# A nanobody against a Thermus SWIM-type domain: side-chain chemistry across the interface

## The starting interface

The target was a SWIM-type domain-containing protein from Thermus, and the sequence used may be only one domain of it. The binder was a nanobody of 126 residues. All structures shown here were computed models; likewise, whether a mutation strengthened or weakened binding was a computational prediction that no experiment has confirmed.

Target sequence: MPLKERLFQTLSKLEKAKALLGKVHPVAGMDGIFVVESEAQPGKRYLVDLEAETCTCPAYAQGKTRPCKHQVAVVLSLWLREKRERAQARTEARAAERPVA

Starting binder sequence: QVQLVESGGGLVQAGGSLRLSCAASGNIRNVEQNGWYRQTPGSQRELVATIERKNNNYAGNTNYVDSVKGRFTISGDNAKNTVYLQMSSLKPEDTAVYYCNLLVQLGDYTSYALYWGQGTQVTVSS

Co-folded model of the target and the binder:
Amino acid sequence: MPLKERLFQTLSKLEKAKALLGKVHPVAGMDGIFVVESEAQPGKRYLVDLEAETCTCPAYAQGKTRPCKHQVAVVLSLWLREKRERAQARTEARAAERPVA
Amino acid sequence: QVQLVESGGGLVQAGGSLRLSCAASGNIRNVEQNGWYRQTPGSQRELVATIERKNNNYAGNTNYVDSVKGRFTISGDNAKNTVYLQMSSLKPEDTAVYYCNLLVQLGDYTSYALYWGQGTQVTVSS
């Protein structure tokens, strides 16, 4: 498959995952397991297990798409959280370096 | 607190059938989904089937991985708080420990709890 086509498929999946960022929820006491709300079927929820590399959505369960957009959304939400935490730590370090005195 | 106990596993010849049960006990409220998973030694636990729940009833939307579609059926009995996996046309590659789970929404809108059973061994001989 040509490079452009491969990258367009990846970018499309990332765009779908971006739309899910506010719909990713943790499972209490279990790192690496998340619930993702369905966009297509309101009220429906899918379970993503990062260690098992599974999702309960139809696309994943039927083997049509792996990883599915829900798995990508979970990973993307974690990656963005880490970016925010690094940026916040940098801001706090800079504040500590320049006291008002 | 919720406990899940799987049963119905065992040794069966290829082409045979088994029915797994997953009985839930404890304070069972706000259930979103039940699932069946399976695992072989040295591998990650893999999804087999899910069934959606609505108001703690088995509302009927099911999903299956391709390798079991048409051979396995997930179902439930609300009165017994029990989920079943009917397995037919069994193959040696279906040999695994089978686990059930229960996904419950907590009262804060955005948190969930997930419960797993202990597993039941299914062995399919040729």

In the starting model, CDR3 supplied the hydrophobic centre. Binder Leu114 sat among target Met30, Ile33 and Leu47, and binder Leu103 lay against target Val35. Binder Tyr112 covered target His25, Val35 and Arg45, hydrogen-bonded to Arg45, and paired backbone to backbone with target Ala28.

CDR2 and the framework formed the flank. Binder Thr50 and Leu47 met target Thr56, binder Glu52 and Asn61 met target Lys44, and binder Gln44 lay on target Glu51 and Ala52. Binder Asn63, Val65 and Asp66 reached target Pro58, Ala61 and Gln62. In CDR1, the Gln33 side chain hydrogen-bonded to the backbone of target Arg45.

## CDR3 across the hydrophobic face

Against the running best, here the starting design, Tyr109 to Pro was predicted to leave the binder a far better binder. Tyr109, in CDR3, had no steady target contact, and Pro109 came only loosely near target Arg45. So slight a contact does not explain so large a predicted gain; a stiffer loop is one possible inference. Pro109 was carried forward.

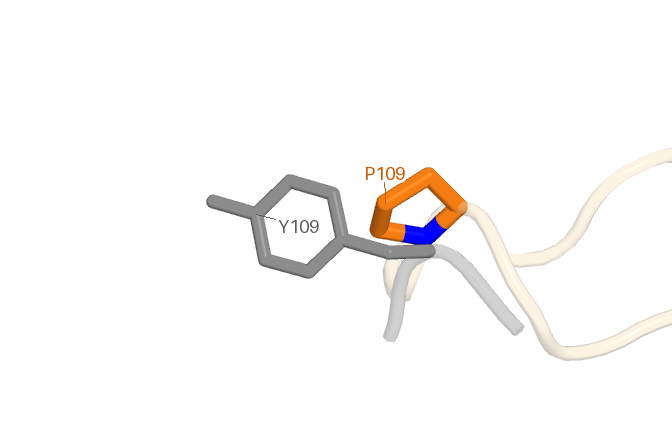
Close-up of Tyr109 to Pro, with the old side chain in gray and the new one in orange; no target residue, which would be blue, is close enough to be drawn. Here and below, any dashes link polar atoms that lie close in one sampled model; the text goes by what most predictions agree on, which may be fewer bonds.

With Thr110 to Ser and Leu114 to Phe engineered in together, the target was predicted to find the binder a much looser partner. Ser110 exchanged Thr110's packing on target His25 for a hydrogen bond from its backbone. Phe114 kept Leu114's neighbours, Met30, Ile33 and Leu47, and added target Val27 and a backbone pairing with Ala28. New salt bridges also joined binder Glu32 to target Arg45, and binder Arg45 to target Asp49 and Glu51, while binder Leu47 and Val65 lost their packing on Thr56 and Ala61. The contacts gained do not account for the predicted loss. Both mutations were dropped.

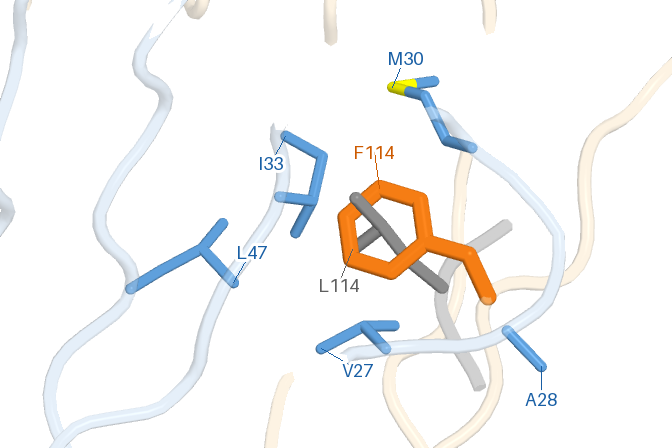
Close-up of Leu114 to Phe, with target Val27, Ala28, Met30, Ile33 and Leu47.

The next mutant combined Gln105 to Asp, Thr110 to Asp and Tyr112 to Leu: binder against target, a large predicted regression from the running best. Gln105 had been loosely near target Arg45, Thr110 on His25, and Tyr112 across His25, Val35 and Arg45. The model could not place the mutant reliably, so its new contacts cannot be read. Losing the aromatic ring at 112 may have contributed, but the three changes were not separated, and none was kept.

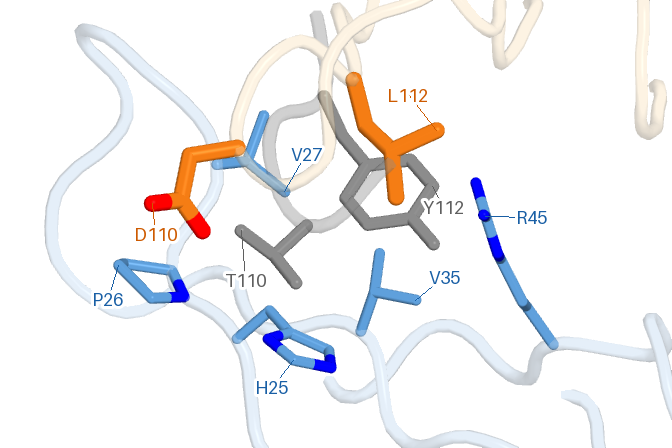
Close-up of Tyr112 to Leu and Thr110 to Asp, with target His25, Pro26, Val27, Val35 and Arg45.

## CDR1 and CDR3 around Arg45

Model output for Glu32 to Leu with Tyr112 to Phe was improved predicted binding to the target. Residue 32, in CDR1, stayed at the edge of target Arg45 in either form. Phe112 kept the packing on His25, Val35 and Arg45 and the backbone pairing with Ala28, but gave up the tyrosine's hydrogen bond to Arg45, while binder Gln105 gained one there. The inference is that the ring mattered more than its hydroxyl, although Leu32 may share the credit. Both mutations joined the running best.

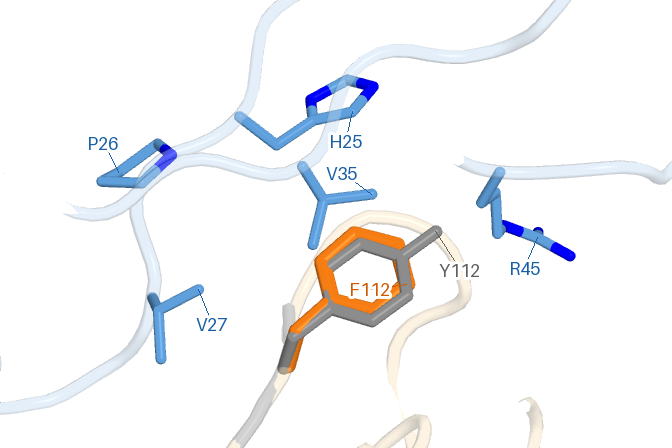
Close-up of Tyr112 to Phe, with target His25, Pro26, Val27, Val35 and Arg45.

Within the binder, the combined change of Leu32 to Ile, Pro109 to Val and Leu114 to Lys was predicted to decrease affinity for the target greatly. The binder settled in a different orientation. Lys114 kept only Met30 of its hydrophobic neighbours and formed salt bridges with target Asp49 and Glu51. Ile32 lay loosely near Leu47 and Thr56, and Val109 near Val35 and Arg45. Plausibly, the new charge pairs did not repay the lost hydrophobic contact. The running best was unchanged.

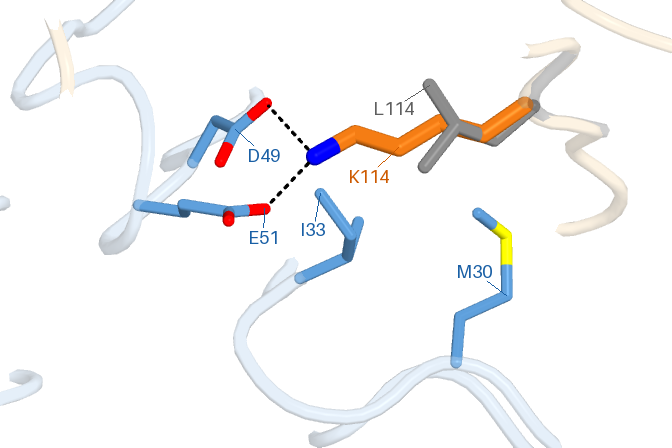
Close-up of Leu114 to Lys, with the old binder laid onto the new pose and target Met30, Ile33, Asp49 and Glu51.

Against the running best, Asn101 to Asp, Thr110 to Lys and Leu114 to Lys were together predicted to leave the binder a far poorer binder. Residue 101 remained loosely near target Leu47, and residue 110 remained on His25. Lys114 held Met30 and Leu47 but lost Ile33, and Gln105 lost its hydrogen bond to Arg45. A positive charge among hydrophobic side chains is a likely contributor, though not an isolated one. All three were discarded.

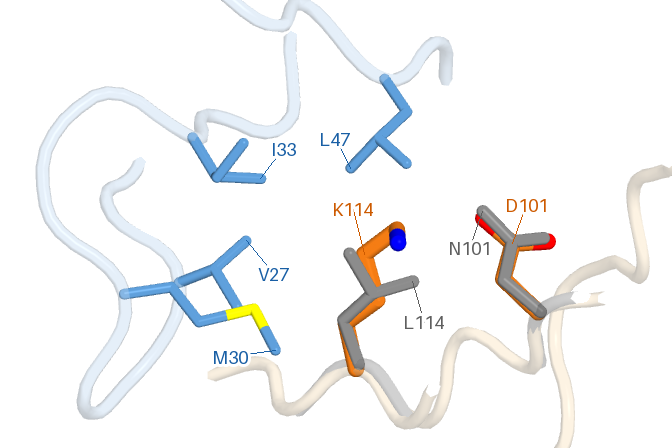
Close-up of Leu114 to Lys and Asn101 to Asp, with target Val27, Met30, Ile33 and Leu47.

With Asp108 to Ser engineered into CDR3, the target was predicted to find the binder an essentially unchanged partner. Neither side chain made a steady target contact. Binder Gln105 lost its hydrogen bond to target Arg45, which suggests that this bond contributed little to the prediction. Asp108 was retained.

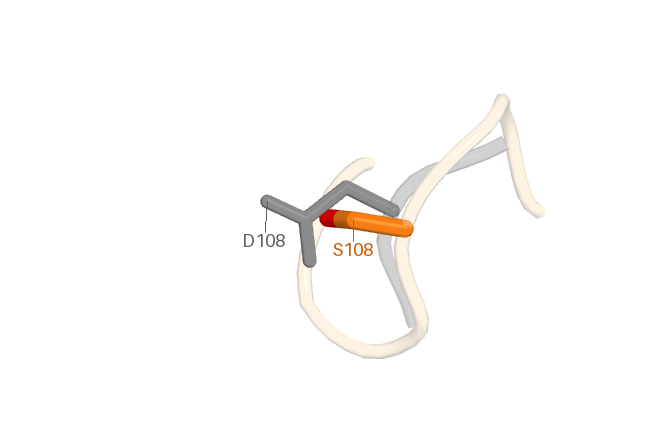
Close-up of Asp108 to Ser; no target residue is close enough to be drawn.

## CDR2 beside Thr56, with CDR1 and CDR3

The mutant carrying Thr50 to Leu and Phe112 to Tyr was, as binder against target, a large predicted regression from the running best. In CDR2, Leu50 lost Thr50's packing on target Thr56. Tyr112 kept His25, Val35 and the pairing with Ala28, but not the packing on Arg45. Nearby, binder Asn63 lost its contacts with Cys57 and Pro58. The larger, greasier residue 50 may have disturbed this flank, but the pair cannot be separated. Neither was kept.

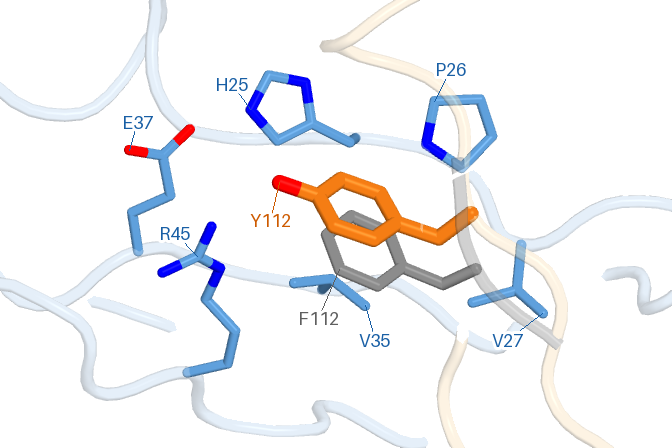
Close-up of Phe112 to Tyr, with target His25, Pro26, Val27, Val35, Glu37 and Arg45.

Model output for Thr50 to Lys with Gln105 to Tyr was severely impaired predicted binding to the target. Before the change, Thr50 packed on Thr56 and Gln105 hydrogen-bonded to Arg45. No dependable arrangement emerged afterwards. A long, charged side chain may suit the place of a small threonine poorly, but Tyr105 could equally have contributed. The running best stood.

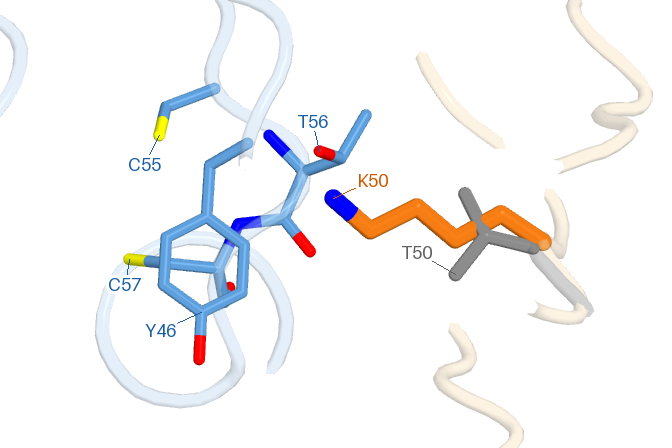
Close-up of Thr50 to Lys, with the variant laid onto the earlier design's pose and target Tyr46, Cys55, Thr56 and Cys57.

Within the binder, the combined change of Leu32 to Tyr, Leu103 to Val and Phe112 to Val was predicted to decrease affinity for the target greatly. Leu103 had packed on target Val35, and Phe112 on His25, Val35 and Arg45. The mutant's own contacts remained unresolved. Two hydrophobic side chains had been made smaller, which may have thinned the packing. None was carried forward.

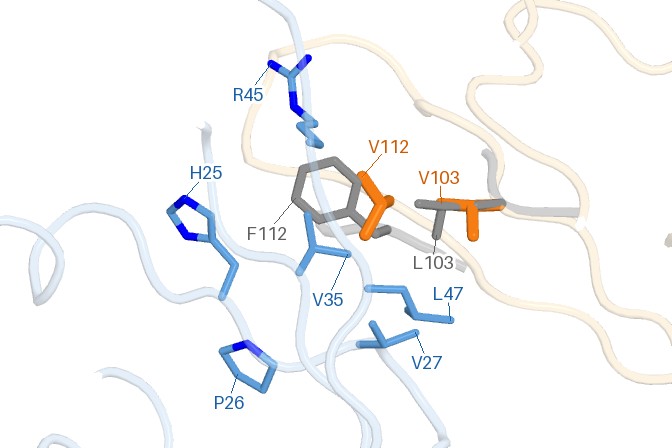
Close-up of Phe112 to Val and Leu103 to Val, with target His25, Pro26, Val27, Val35, Arg45 and Leu47.

Against the running best, Gln33 to Met, Glu52 to Asp and Asn57 to Asp were together predicted to leave the binder a better binder. Gln33 had only grazed Arg45, Leu47 and Thr56, whereas Met33 packed on Thr56. Asp52 preserved Glu52's packing and salt bridge with target Lys44, and residue 57 had no steady contact in either form. The clearest gain was thus hydrophobic contact at 33, though the credit remains shared. All three were carried forward.

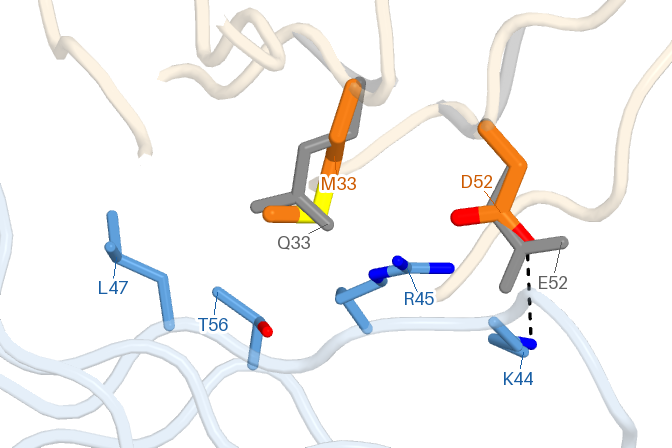
Close-up of Gln33 to Met and Glu52 to Asp, with target Lys44, Arg45, Leu47 and Thr56.

With Thr50 to Arg engineered in alone, the target was predicted to find the binder a much looser partner. Thr50 had packed on Thr56; for Arg50 the model offered no trustworthy placement. The single change tied the predicted loss to this position, where a long, positively charged side chain appears unsuitable. Thr50 was retained.

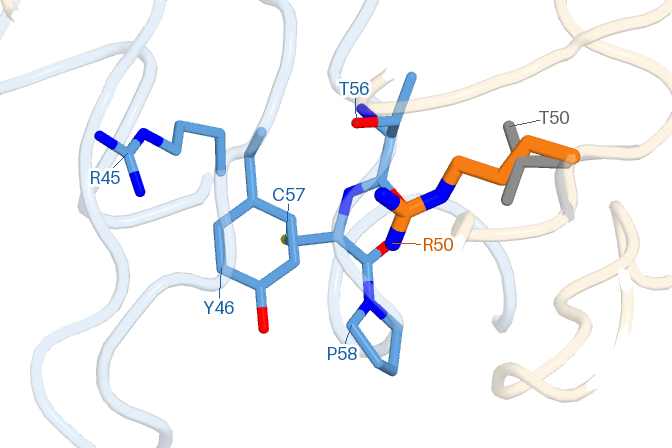
Close-up of Thr50 to Arg, with the variant laid onto the earlier design's pose and target Arg45, Tyr46, Thr56, Cys57 and Pro58.

## CDR3 over His25, Val35 and Arg45

The mutant pairing Leu106 to Met with Phe112 to Leu was, as binder against target, a large predicted regression from the running best. Leu106 had made no steady contact, while Phe112 covered His25, Val35 and Arg45. The altered complex was not modelled with confidence. Leucine is hydrophobic but not aromatic, so loss of the ring is the likelier cause. Both were rejected.

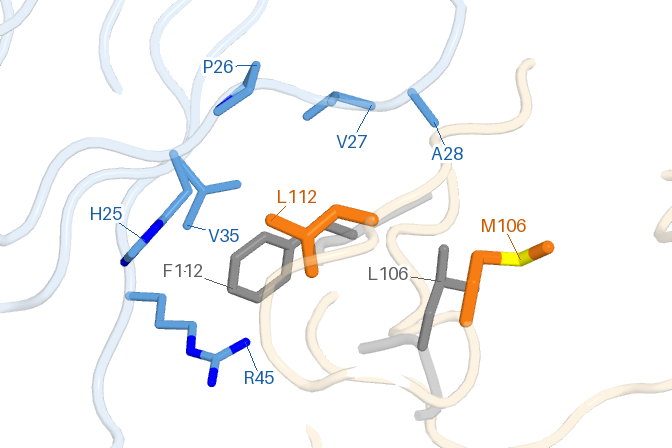
Close-up of Phe112 to Leu and Leu106 to Met, with target His25, Pro26, Val27, Ala28, Val35 and Arg45.

Model output for Leu103 to Met with Leu114 to Trp was severely impaired predicted binding to the target. Leu103 had packed on Val35, and Leu114 on Met30, Ile33 and Leu47. The replacements' positions were too uncertain to interpret. Tryptophan's bulk may have been excessive at 114, but Met103 was not tested apart from it. Both leucines stayed.

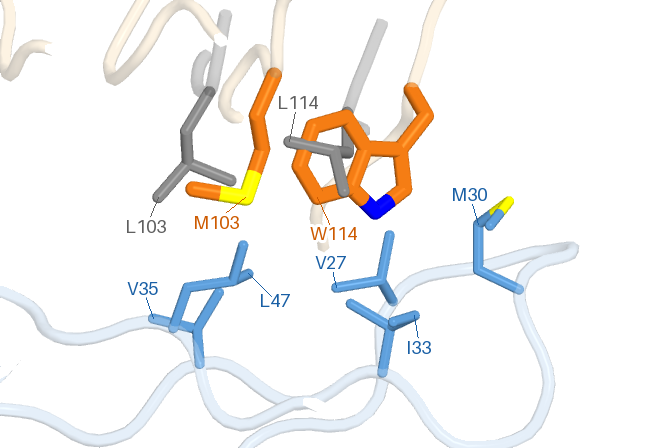
Close-up of Leu114 to Trp and Leu103 to Met, with target Val27, Met30, Ile33, Val35 and Leu47.

Within the binder, the combined change of Leu32 to Pro and Thr110 to Ile was predicted to decrease affinity for the target greatly. Yet Pro32 gained packing on target Arg45, and Ile110 kept Thr110's place on His25. The contacts therefore do not explain the result. The running best was unchanged.

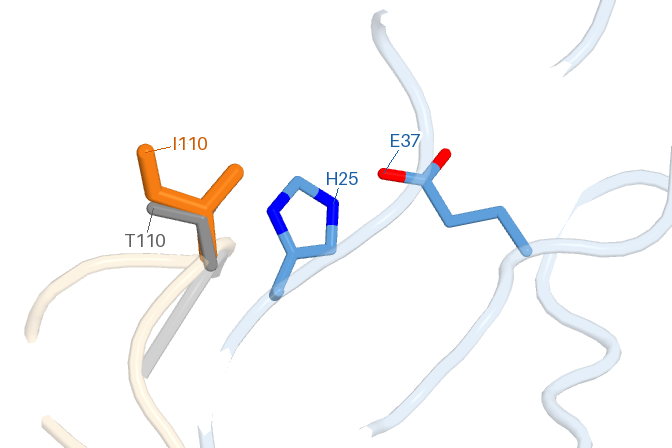
Close-up of Thr110 to Ile, with target His25 and Glu37.

Against the running best, Pro109 to Asp and Phe112 to Thr were together predicted to leave the binder a far poorer binder. Pro109's backbone hydrogen bond to target Arg45 gave way to a loose contact from Asp109. Thr112 kept Val35 and the pairing with Ala28 but lost His25 and Arg45. The smaller, polar side chain probably covered too little of the target, although Asp109 may share the blame. Neither was kept.

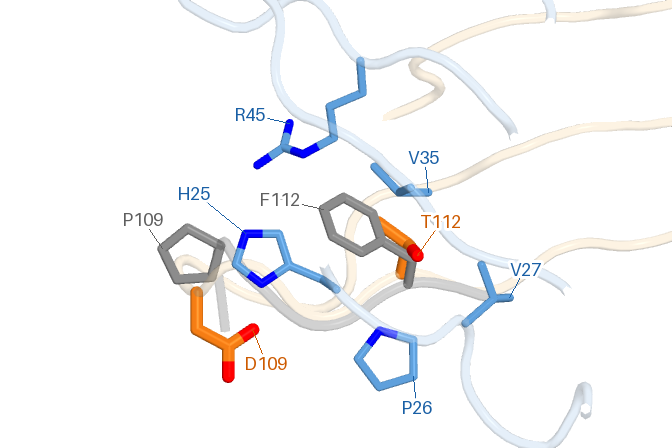
Close-up of Phe112 to Thr and Pro109 to Asp, with target His25, Pro26, Val27, Val35 and Arg45.

With Phe112 to Gln engineered in alone, the target was predicted to find the binder a much looser partner. Gln112 retained the backbone pairing with Ala28 and the packing on Val35, but lost His25 and Arg45. Here the predicted loss belonged to one mutation, and a polar, non-aromatic side chain seems a poor substitute for phenylalanine. Phe112 was retained.

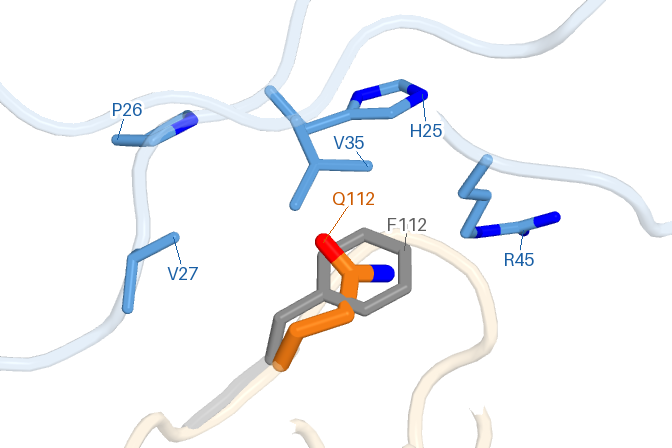
Close-up of Phe112 to Gln, with target His25, Pro26, Val27, Val35 and Arg45.

## The resulting design

The best design overall carried Glu32 to Leu, Gln33 to Met, Glu52 to Asp, Asn57 to Asp, Tyr109 to Pro and Tyr112 to Phe. It was predicted to bind far better than the starting design.

Final binder sequence: QVQLVESGGGLVQAGGSLRLSCAASGNIRNVLMNGWYRQTPGSQRELVATIDRKNNDYAGNTNYVDSVKGRFTISGDNAKNTVYLQMSSLKPEDTAVYYCNLLVQLGDPTSFALYWGQGTQVTVSS

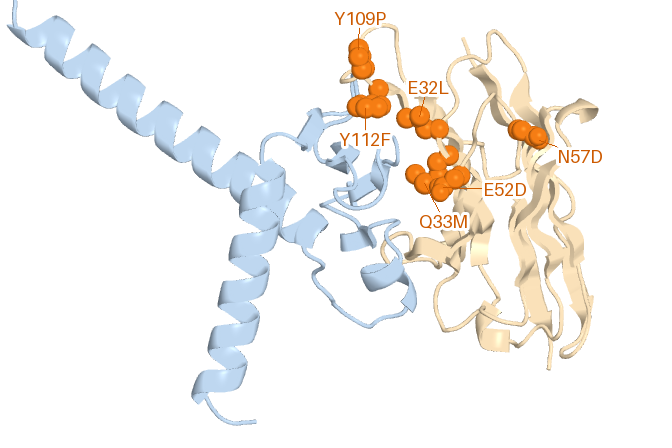
The whole final complex, with the target in pale blue, the binder in pale orange and the side chains that differ from the start as orange spheres.

## What this target wants from a binder

The predictions favored a hydrophobic CDR3 centre. Position 112 most clearly called for phenylalanine over His25, Val35 and Arg45: glutamine failed alone, and leucine, valine, threonine and a return to tyrosine failed in combinations. Leucine was favored at 114, beside Met30, Ile33 and Leu47, and at 103, against Val35, but their replacements were never tested singly.

Beside Thr56, the predictions favored a small threonine at 50. Arginine there was unfavorable by itself; lysine and leucine were so only in company. Methionine at 33 and an acid at 52, facing Lys44, belonged to a favorable set. Proline at 109 was favored on its own, for reasons the contacts leave open.

Threonine at 110 outlasted serine, aspartate, lysine and isoleucine, always with other changes present, so its own role is uncertain. The framework contacts of Gln44, Leu47, Asn63, Val65 and Asp66 were never varied; keeping them is prudent rather than proven. What the predictions advise against is charge at 114, long basic side chains at 50, and loss of the aromatic ring at 112, even when backbone pairing survives.